# A helical minibinder against a Kitasatospora DUF4232 protein

The starting design was a 71-residue minibinder that laid two helices against a DUF4232 domain-containing protein from an unclassified Kitasatospora. All structures and binding outcomes described here were computed, and none was measured.

Target sequence (possibly one domain of the protein): MSAAPLAGQSTAAPTGRPGTPATTGATTGSGPGSGGPQDGRCRGEELTWTLTRLTAEGSADRDPANAELVALNSGSHACTLAGYPRLEFHLGKGPKATGAGRGGPATLALGPGKRAVFALRYSEMNGKGPDSGNCNPLVTAGAAEVTAPGGGAEVRVPVVDQAGKPARVTVCGQEVRISPPTAR

Starting binder: GEEEEEKILKYMRKLRKNRRNFMKNYRKQLKAVADEDEDDLAELKKFRKKYMKHFRKMMRKYRRKLRKARQ

Predicted structure:
Amino acid sequence: MSAAPLAGQSTAAPTGRPGTPATTGATTGSGPGSGGPQDGRCRGEELTWTLTRLTAEGSADRDPANAELVALNSGSHACTLAGYPRLEFHLGKGPKATGAGRGGPATLALGPGKRAVFALRYSEMNGKGPDSGNCNPLVTAGAAEVTAPGGGAEVRVPVVDQAGKPARVTVCGQEVRISPPTAR
Amino acid sequence: GEEEEEKILKYMRKLRKNRRNFMKNYRKQLKAVADEDEDDLAELKKFRKKYMKHFRKMMRKYRRKLRKARQ
């Protein structure tokens, strides 16, 4: 018996053991893609957001993130983050830069006190091709407007640097790419 | 070669176009911010300096490439 593998010997499923309560629970609540009503999508009021501008230091990625947007489940129940947050950076009454999800489905189960990290990527003046000088429009902002993927009120999230001090995000153009969330 | 030279010239024209567009928007943004926040205004002016430094650096890069392509 391979006691070390957790799921490798799911041969228990074909053993015909009498149904345990755990196996019958799945059939009772079955609805494709539906979570439990109370453990459904994360509600905006259950999330606390932080937004940190990153430096290139410490990145091994060829396309390192420019910032992180972090959702903390500050509620008392587990929930599912499904989808991308609405994300906007504004420069006064001028132009705005808008978040756009990039990649596959953005789904992450999030227990109380756990964090989801959305990497943010956008153009700055650090490119090397002929488009590196395309900073039209320029959007620089000290805070973002964020709405949770499940909806709720739009909240203002200050930008901080990695030392926690006030900072600004500067976007050349109007698009901020949002990666699928990862657990922290 | 002439193909490489023309490609480099195309990139340099693109950089100049992007600078023109940047300055046009910069002037609009100065107006939009000037009534509101000294910190935003200061950051825009600081960014303009950084942008022009970057533009000059890129133009020097492509001028060097152009010289090599013409040899």
């Amino acid at each position: 018996m391979s006691a070390a593998p957790l799921a490798g010997q799911s041969t228990a499923a074909p053993t015909g053991r009498p149904g345990t309560p755990a196996t019958t629970g799945a059939t009772t609540g079955s609805g494709p893609g539906s979570g439990g009503p109370q453990d459904g999508r994360c509600r905006g009021e259950e999330l606390t957001w932080t937004l940190t501008r990153l430096t290139a230091e410490g990145s091994a990625d060829r396309d390192p993130a420019n910032a992180e947007l972090v959702a903390l489940n500050s509620g008392s129940h587990a929930c599912t983050l499904a989808g991308y947050p609405r994300l906007e950076f504004h420069l006064g009454k001028g132009p705005k830069a808008t978040g756009a999800g990039r990649g596959g489905p953005a789904t992450l189960a999030l227990g109380p006190g756990k964090r989801a990290v959305f990497a943010l990527r956008y153009s700055e003046m650090n490119g090397k091709g002929p488009d590196s000088g395309n900073c039209n429009p320029l959007v620089t902002a000290g805070a973002a407007e964020v709405t949770a993927p499940g909806g709720g009120a739009e909240v203002r999230v200050p930008v901080v640097d990695q030392a926690g001090k006030p900072a600004r995000v500067t976007v050349c153009g109007q698009e901020v790419r949002i990666s699928p969330p990862t657990a922290r | 070669g002439e193909e490489e030279e023309e490609k480099i010239l195309k990139y340099m024209r693109k950089l100049r176009k992007n600078r023109r567009n940047f300055m046009k928007n910069y002037r609009k943004q100065l107006k939009a911010v000037a009534d509101e926040d000294e910190d935003d205004l200061a950051e825009l002016k600081k960014f303009r300096k950084k942008y022009m430094k970057h533009f000059r650096k890129m133009m020097r890069k492509y001028r060097r490439k152009l010289r090599k392509a013409r040899q």

The site comprised a short target helix, Pro130 to Gly133, with nearby loops and strands. Binder helix 1 ran from Pro130 past Asn136 toward Pro95 and Leu91. Helix 2 returned across Arg168, Leu138 and Met125, with its Phe47 lying against Met125, Cys135, Leu138 and Thr170. Throughout, residues numbered up to 71 are the binder's, and higher numbers are the target's.

Each candidate was made from, and compared with, the best design so far, called the reference.

## The short target helix and Arg168

The first candidate, Asn18Tyr in helix 1, was predicted to strengthen binding. Asparagine had touched the target's Gly133 and Asn134 and hydrogen-bonded to the Pro130 backbone. Tyrosine spread across Pro130, Asp131, Gly133 and Asn134 and hydrogen-bonded to Asp131 instead. Its longer reach probably let it cover more of the short helix. This candidate became the reference.

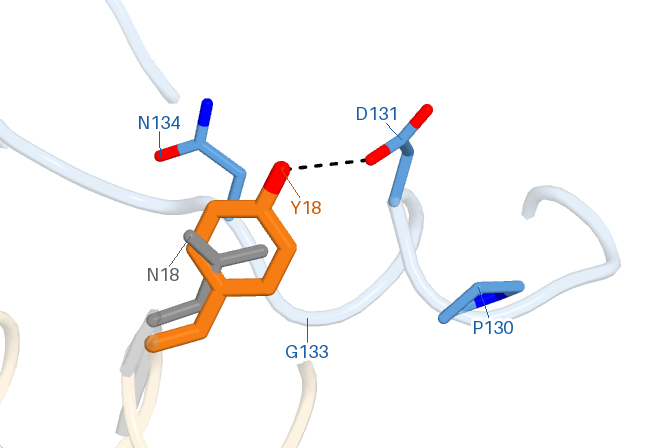
Asn18Tyr beside Pro130, Asp131, Gly133 and Asn134, with the old side chain gray, the new one orange and target residues blue. The close-ups each come from a single predicted structure, whose polar contacts are dashed; only those that persist from model to model count as bonds in the text.

Glu43Gln, in helix 2, left predicted binding about the same. Both side chains rested against the target's Arg168, and the binder's Asp39 picked up a salt bridge to that arginine, perhaps offsetting the lost charge. Glu43 was retained.

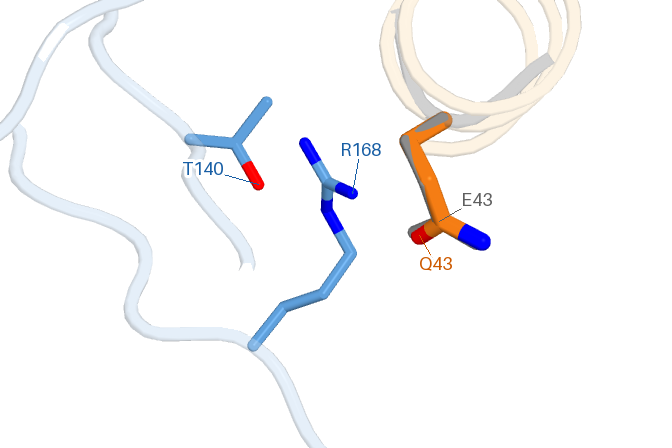
Glu43Gln near the target's Thr140 and Arg168.

With Tyr18Phe, no appreciable change in binding was predicted. Removing the hydroxyl eliminated the hydrogen bond to Asp131, but the ring covered the same target residues, while Met58 and Lys61 gained contacts with Lys128. The hydrogen bond therefore seemed dispensable. The reference kept tyrosine.

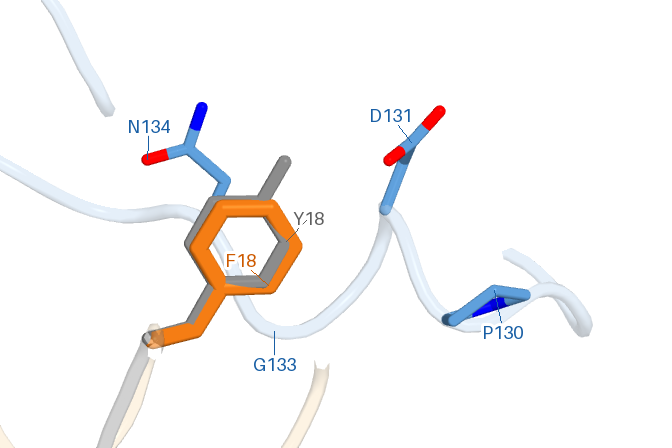
Tyr18Phe beside the target's Pro130, Asp131, Gly133 and Asn134.

Tyr18Pro together with Asn21Ile was expected to give a much weaker binder. No reliable arrangement of the complex emerged, so new contacts could not be read. Proline lacks the amide hydrogen that a helix needs and could have distorted helix 1, besides removing the ring. Asn21 had only grazed the target's Asn136, but its part could not be separated, and both mutations were dropped.

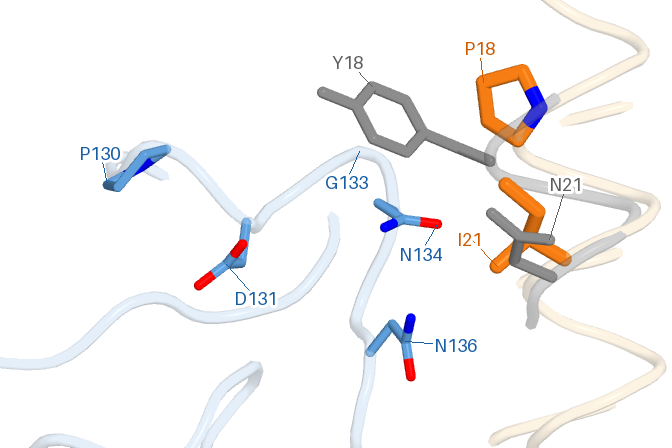
Tyr18Pro and Asn21Ile with the target's Pro130, Asp131, Gly133, Asn134 and Asn136.

Tyr18Gln was predicted to bind about as well as the reference. Glutamine lay against Asp131, Gly133 and Asn134 and hydrogen-bonded to the backbone of Pro130, Gly133 and Asn134, although Leu15 lost its hold on Pro130. A sufficiently long, neutral polar side chain could apparently substitute for a ring. Tyr18 stayed.

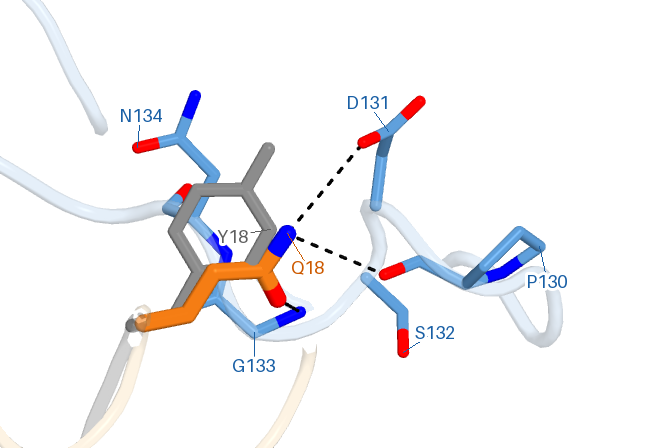
Tyr18Gln along the target's Pro130 to Asn134 segment.

## The stretch from Met125 to Pro137

His54Phe, in helix 2, was expected to make a stronger binder. Histidine had touched the target's Met125 and Ser132, with a hydrogen bond to the serine. Phenylalanine gave up that bond but extended its contacts to Gly127 and Gly133. Glycines leave the backbone exposed, and a flat nonpolar ring probably fitted well between them and the methionine. Elsewhere, Asn25 reached Pro137 and Met58 reached Pro130, while Lys14 and Tyr51 lost packing against Pro130 and Cys135, respectively. The mutation was carried forward.

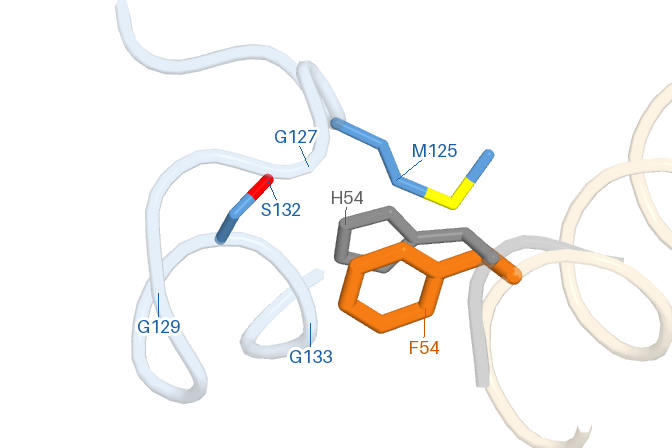
His54Phe among the target's Met125, Gly127, Gly129, Ser132 and Gly133.

Leu15His, in helix 1, was predicted to weaken binding. Leucine had rested on Pro130, whereas histidine only brushed Ser132 and Gly133. Tyr51 regained Cys135, but Tyr18 slipped off Pro130, Phe54 off Gly127 and Met58 off Gly129. The more polar side chain seemed to disturb the packing around the proline, and leucine was kept.

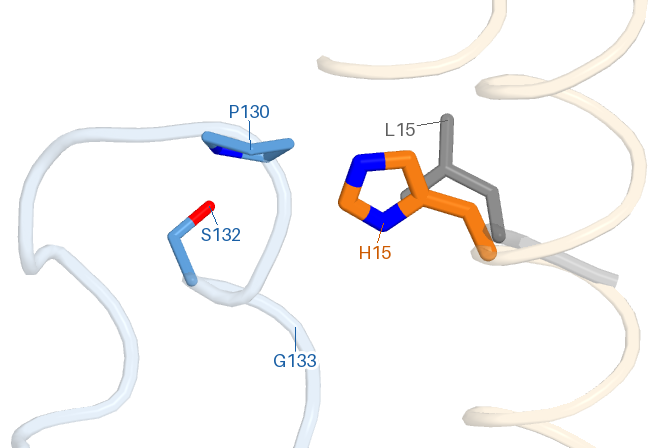
Leu15His near the target's Pro130, Ser132 and Gly133.

The next candidate paired Phe22Tyr with Asn25Ser and was predicted to strengthen binding. Tyr22 met the target's Cys135 just as phenylalanine had. Ser25 preserved the hydrogen bond to Asn136 but lost the packing against Asn136 and Pro137, and Gln29 drew away from Leu138. These contacts did not explain the gain, and neither mutation could be credited alone. Both entered the reference.

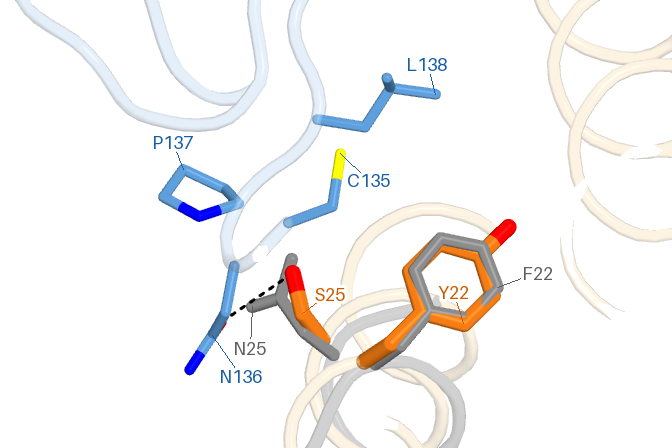
Asn25Ser and Phe22Tyr beside the target's Cys135, Asn136, Pro137 and Leu138.

Tyr11Met made little difference to predicted binding. Tyrosine had leaned on Pro130, and methionine scarcely reached it, suggesting that this contact at the end of the interface contributed little. The mutation was not adopted.

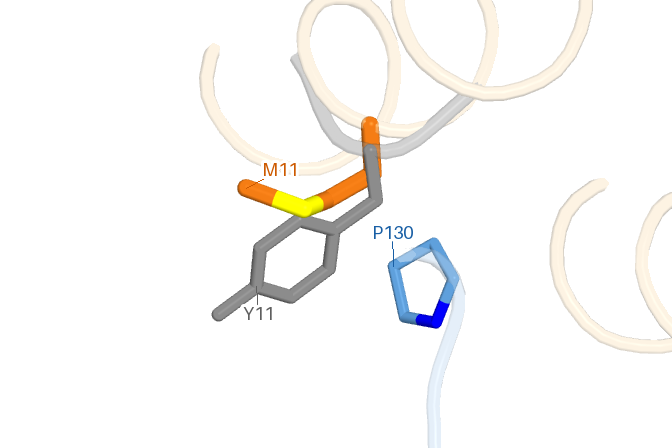
Tyr11Met near the target's Pro130.

## The target strands and the Leu91 loop

A candidate combining Tyr11Asp, Glu43Trp and Phe47Ala was expected to be a stronger binder. Asp11 still touched Pro130. Trp43 kept the contact with Arg168 and added Leu91, a plausible fit because a broad indole can lie against both leucine and arginine. Ala47 surrendered the extensive packing of phenylalanine and only grazed Leu138 and Thr140.

Around these positions, Tyr22 moved from Cys135 to Leu138, Lys14 regained Pro130 and Ser25 reached Pro137. Asp40 lost its salt bridge to Arg168, and Phe54 lost Gly127. Moving bulk from position 47 to 43 may have let the helices settle differently, but no single mutation was shown to be responsible. All three were carried forward.

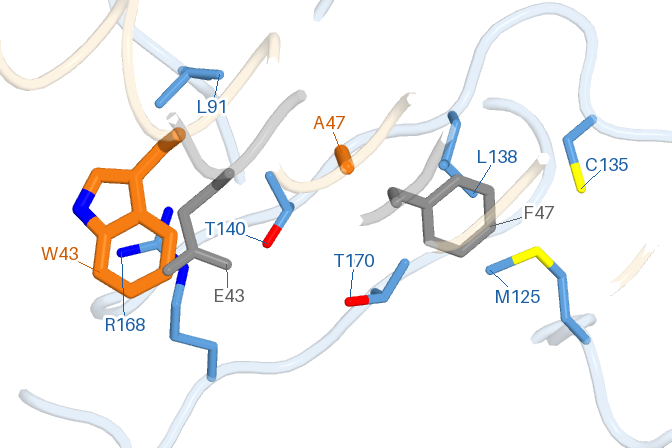
Phe47Ala and Glu43Trp with the target's Leu91, Met125, Cys135, Leu138, Thr140, Arg168 and Thr170.

Asp40Leu, in helix 2, was predicted to weaken binding sharply. Leucine touched the target's Leu91 as aspartate had, so the local contact offered no explanation. Losses appeared elsewhere: Leu44 left Leu91, Ser25 left Pro137, and Lys61 lost its hydrogen bond to the Gly127 backbone. The binder may have shifted as a whole. Asp40 remained.

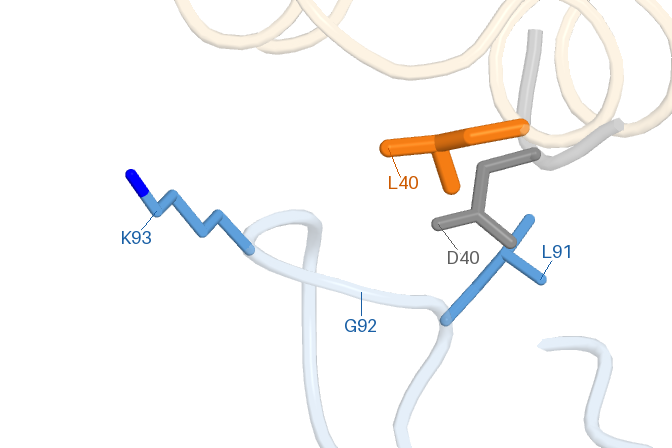
Asp40Leu beside the target's Leu91, Gly92 and Lys93.

Ala32Ser, Leu44Thr and Phe54Leu together were expected to yield a far weaker binder. Position 32 stayed at the fringe near Gly94. The shorter Thr44 hardly reached Leu91, and Leu54 held Met125 but no longer covered Ser132 or Gly133. Although Ser25 gained a hydrogen bond to Asn136, Asn21, Lys50 and Met58 all lost contacts. Thinner packing toward both ends of helix 2 was a likely cause, and the set was discarded.

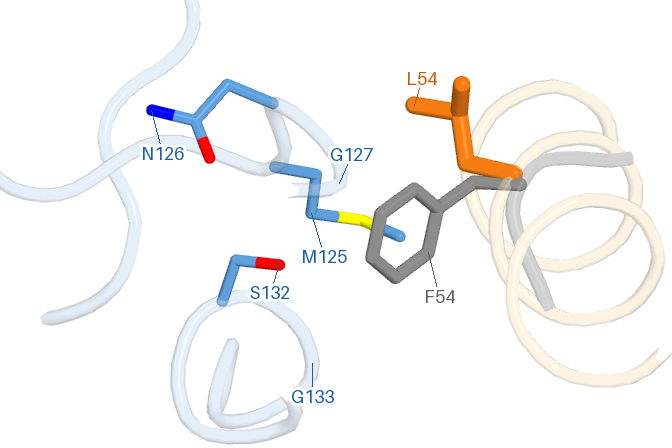
Phe54Leu near the target's Met125, Asn126, Gly127, Ser132 and Gly133.

## The short target helix and its flanking loops

For Tyr18Glu with Ala32Gln and Ala47Ile, the prediction was much weaker binding. Glu18 retained Gly133 and Asn134 but lost Pro130 and Asp131, and Asp11 and Lys14 also came off Pro130. Since the similarly sized glutamine had been tolerated, repulsion from the target's Asp131 may have contributed. Gln32 remained peripheral, while Ile47 packed against Met125, Leu138 and Thr140, and Asp40 recovered its salt bridge. Those additions did not compensate, and the reference was unchanged.

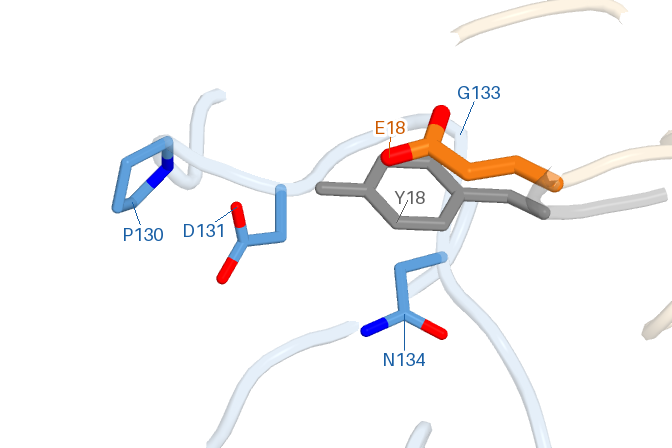
Tyr18Glu beside the target's Pro130, Asp131, Gly133 and Asn134.

Asp11Tyr and Phe54His, which restored two starting residues, were predicted to weaken binding greatly. Position 11 touched Pro130 either way. His54 hydrogen-bonded to Ser132 but lost Met125 and Gly133, Met58 left Gly127, and Lys61 switched its backbone bond from Gly127 to Lys128. The earlier single mutation at position 54 made histidine the likelier cause, although an effect of position 11 could not be excluded. Neither reversal was kept.

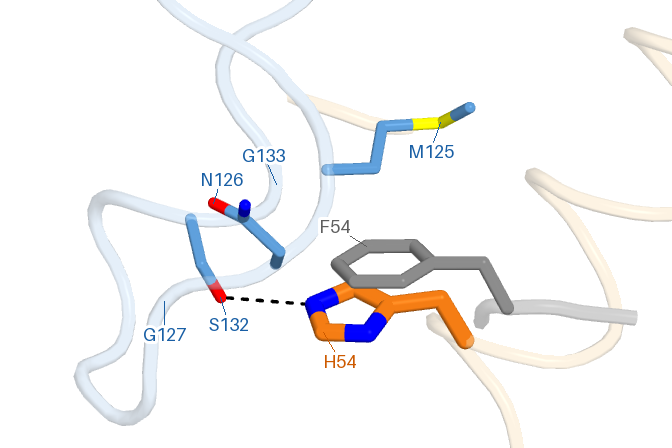
Phe54His near the target's Met125, Asn126, Gly127, Ser132 and Gly133.

The Tyr22Thr candidate was expected to be a much weaker binder. Threonine touched Cys135 and hydrogen-bonded to its backbone, and Phe54 regained Gly127, but the contact between position 22 and Leu138 disappeared. A small, beta-branched residue probably filled this space less well than a ring and may also have suited the helix poorly. Tyr22 was retained.

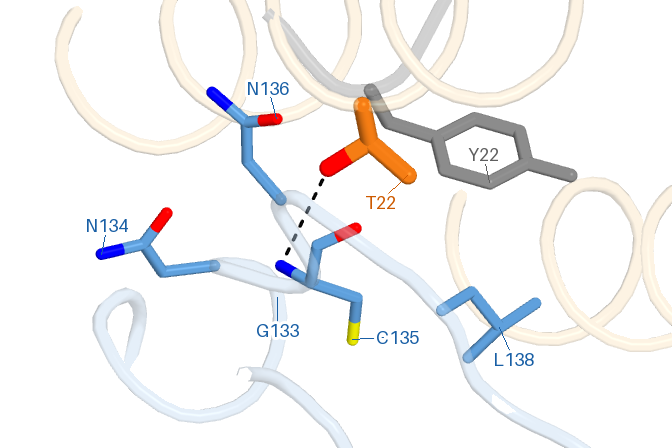
Tyr22Thr beside the target's Gly133, Asn134, Cys135, Asn136 and Leu138.

Tyr18Asn returned another position to its starting residue and was predicted to weaken binding severely. The complex could no longer be modelled with confidence. Asparagine, shorter than any of tyrosine, phenylalanine or glutamine, presumably covered too little of the short helix. Because it had made contacts in the starting design, the later interface may have become more dependent on this position. Tyrosine stayed.

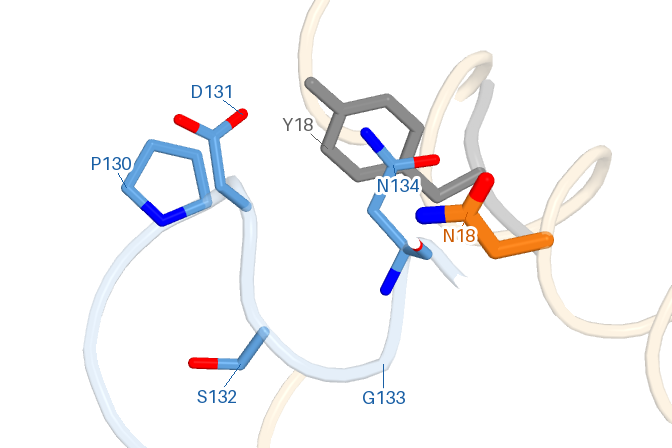
Tyr18Asn along the target's Pro130 to Asn134 segment.

Gln29Glu, in helix 1, left predicted binding essentially unchanged. Both side chains lay against Pro95, and the binder's Glu36 gained a contact with Gly92. This position appeared to tolerate a negative charge, but the reference kept glutamine.

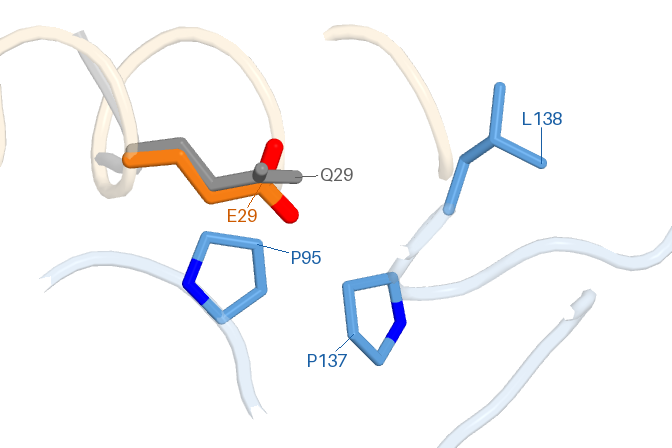
Gln29Glu near the target's Pro95, Pro137 and Leu138.

Leu15Arg combined with Phe54Asn was expected to produce a far weaker binder. No dependable binding geometry was obtained. By this stage Leu15 only skimmed Pro130 and Gly133, whereas Phe54 covered Met125, Ser132 and Gly133. Losing the ring was a plausible cause, but position 15 had also been sensitive to substitution. Both mutations were rejected.

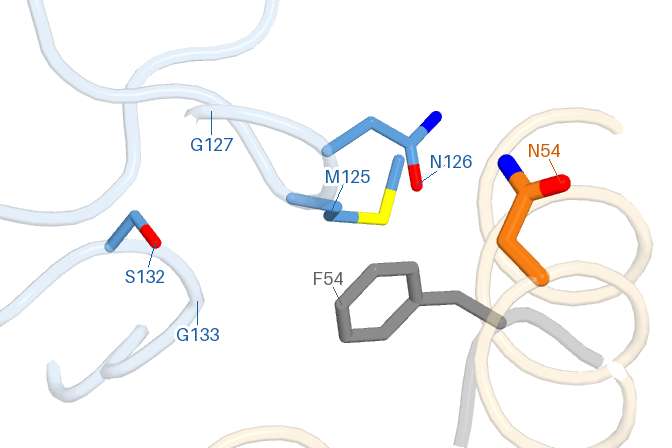
Phe54Asn near the target's Met125, Asn126, Gly127, Ser132 and Gly133.

## The final complex

The best design overall carried Tyr11Asp, Asn18Tyr, Phe22Tyr, Asn25Ser, Glu43Trp, Phe47Ala and His54Phe. It was expected to be a far stronger binder than the starting design, and its interface was modelled with confidence.

Final binder: GEEEEEKILKDMRKLRKYRRNYMKSYRKQLKAVADEDEDDLAWLKKARKKYMKFFRKMMRKYRRKLRKARQ

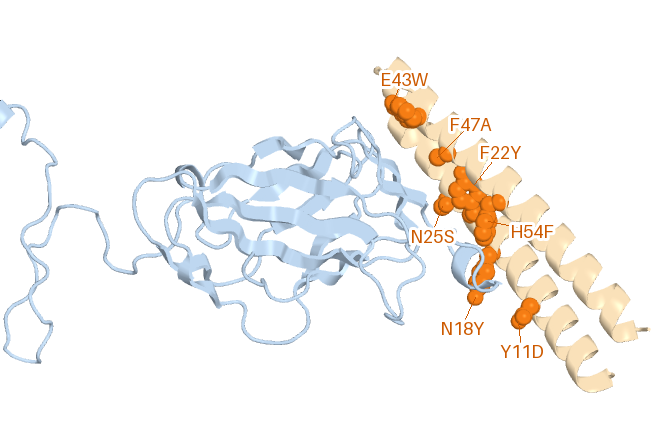
The whole final complex, with the target pale blue, the binder pale orange and side chains that differ from the start as orange spheres.

## What this target wants from a binder

The predictions favored covering the target's short helix from both binder helices. Position 18 needed a long, neutral side chain, with tyrosine, phenylalanine and glutamine performing similarly. Position 54 favored phenylalanine against Met125, Ser132 and Gly133. In the final model, Tyr51 and Lys61 added hydrogen bonds to the target backbone and Lys14 paired with Asp131, though none of these was tested by mutation.

Farther along, the predictions favored an aromatic residue at position 22 near Cys135 and Leu138, and Asp40, Trp43 and Leu44 around Leu91. Trp43, Ala47 and Asp11 were supported only as a group, as were Tyr22 and Ser25. Positions 11 and 29 each tolerated a single substitution with little effect.

The clearest choices to avoid were histidine at 15, asparagine at 18, threonine at 22, leucine at 40 and histidine at 54. Proline or glutamate at 18, and leucine or asparagine at 54, also looked unfavorable, but were seen only alongside other mutations. At positions 22 and 54, the predictions preferred an aromatic ring's packing to a replacement that offered a hydrogen bond.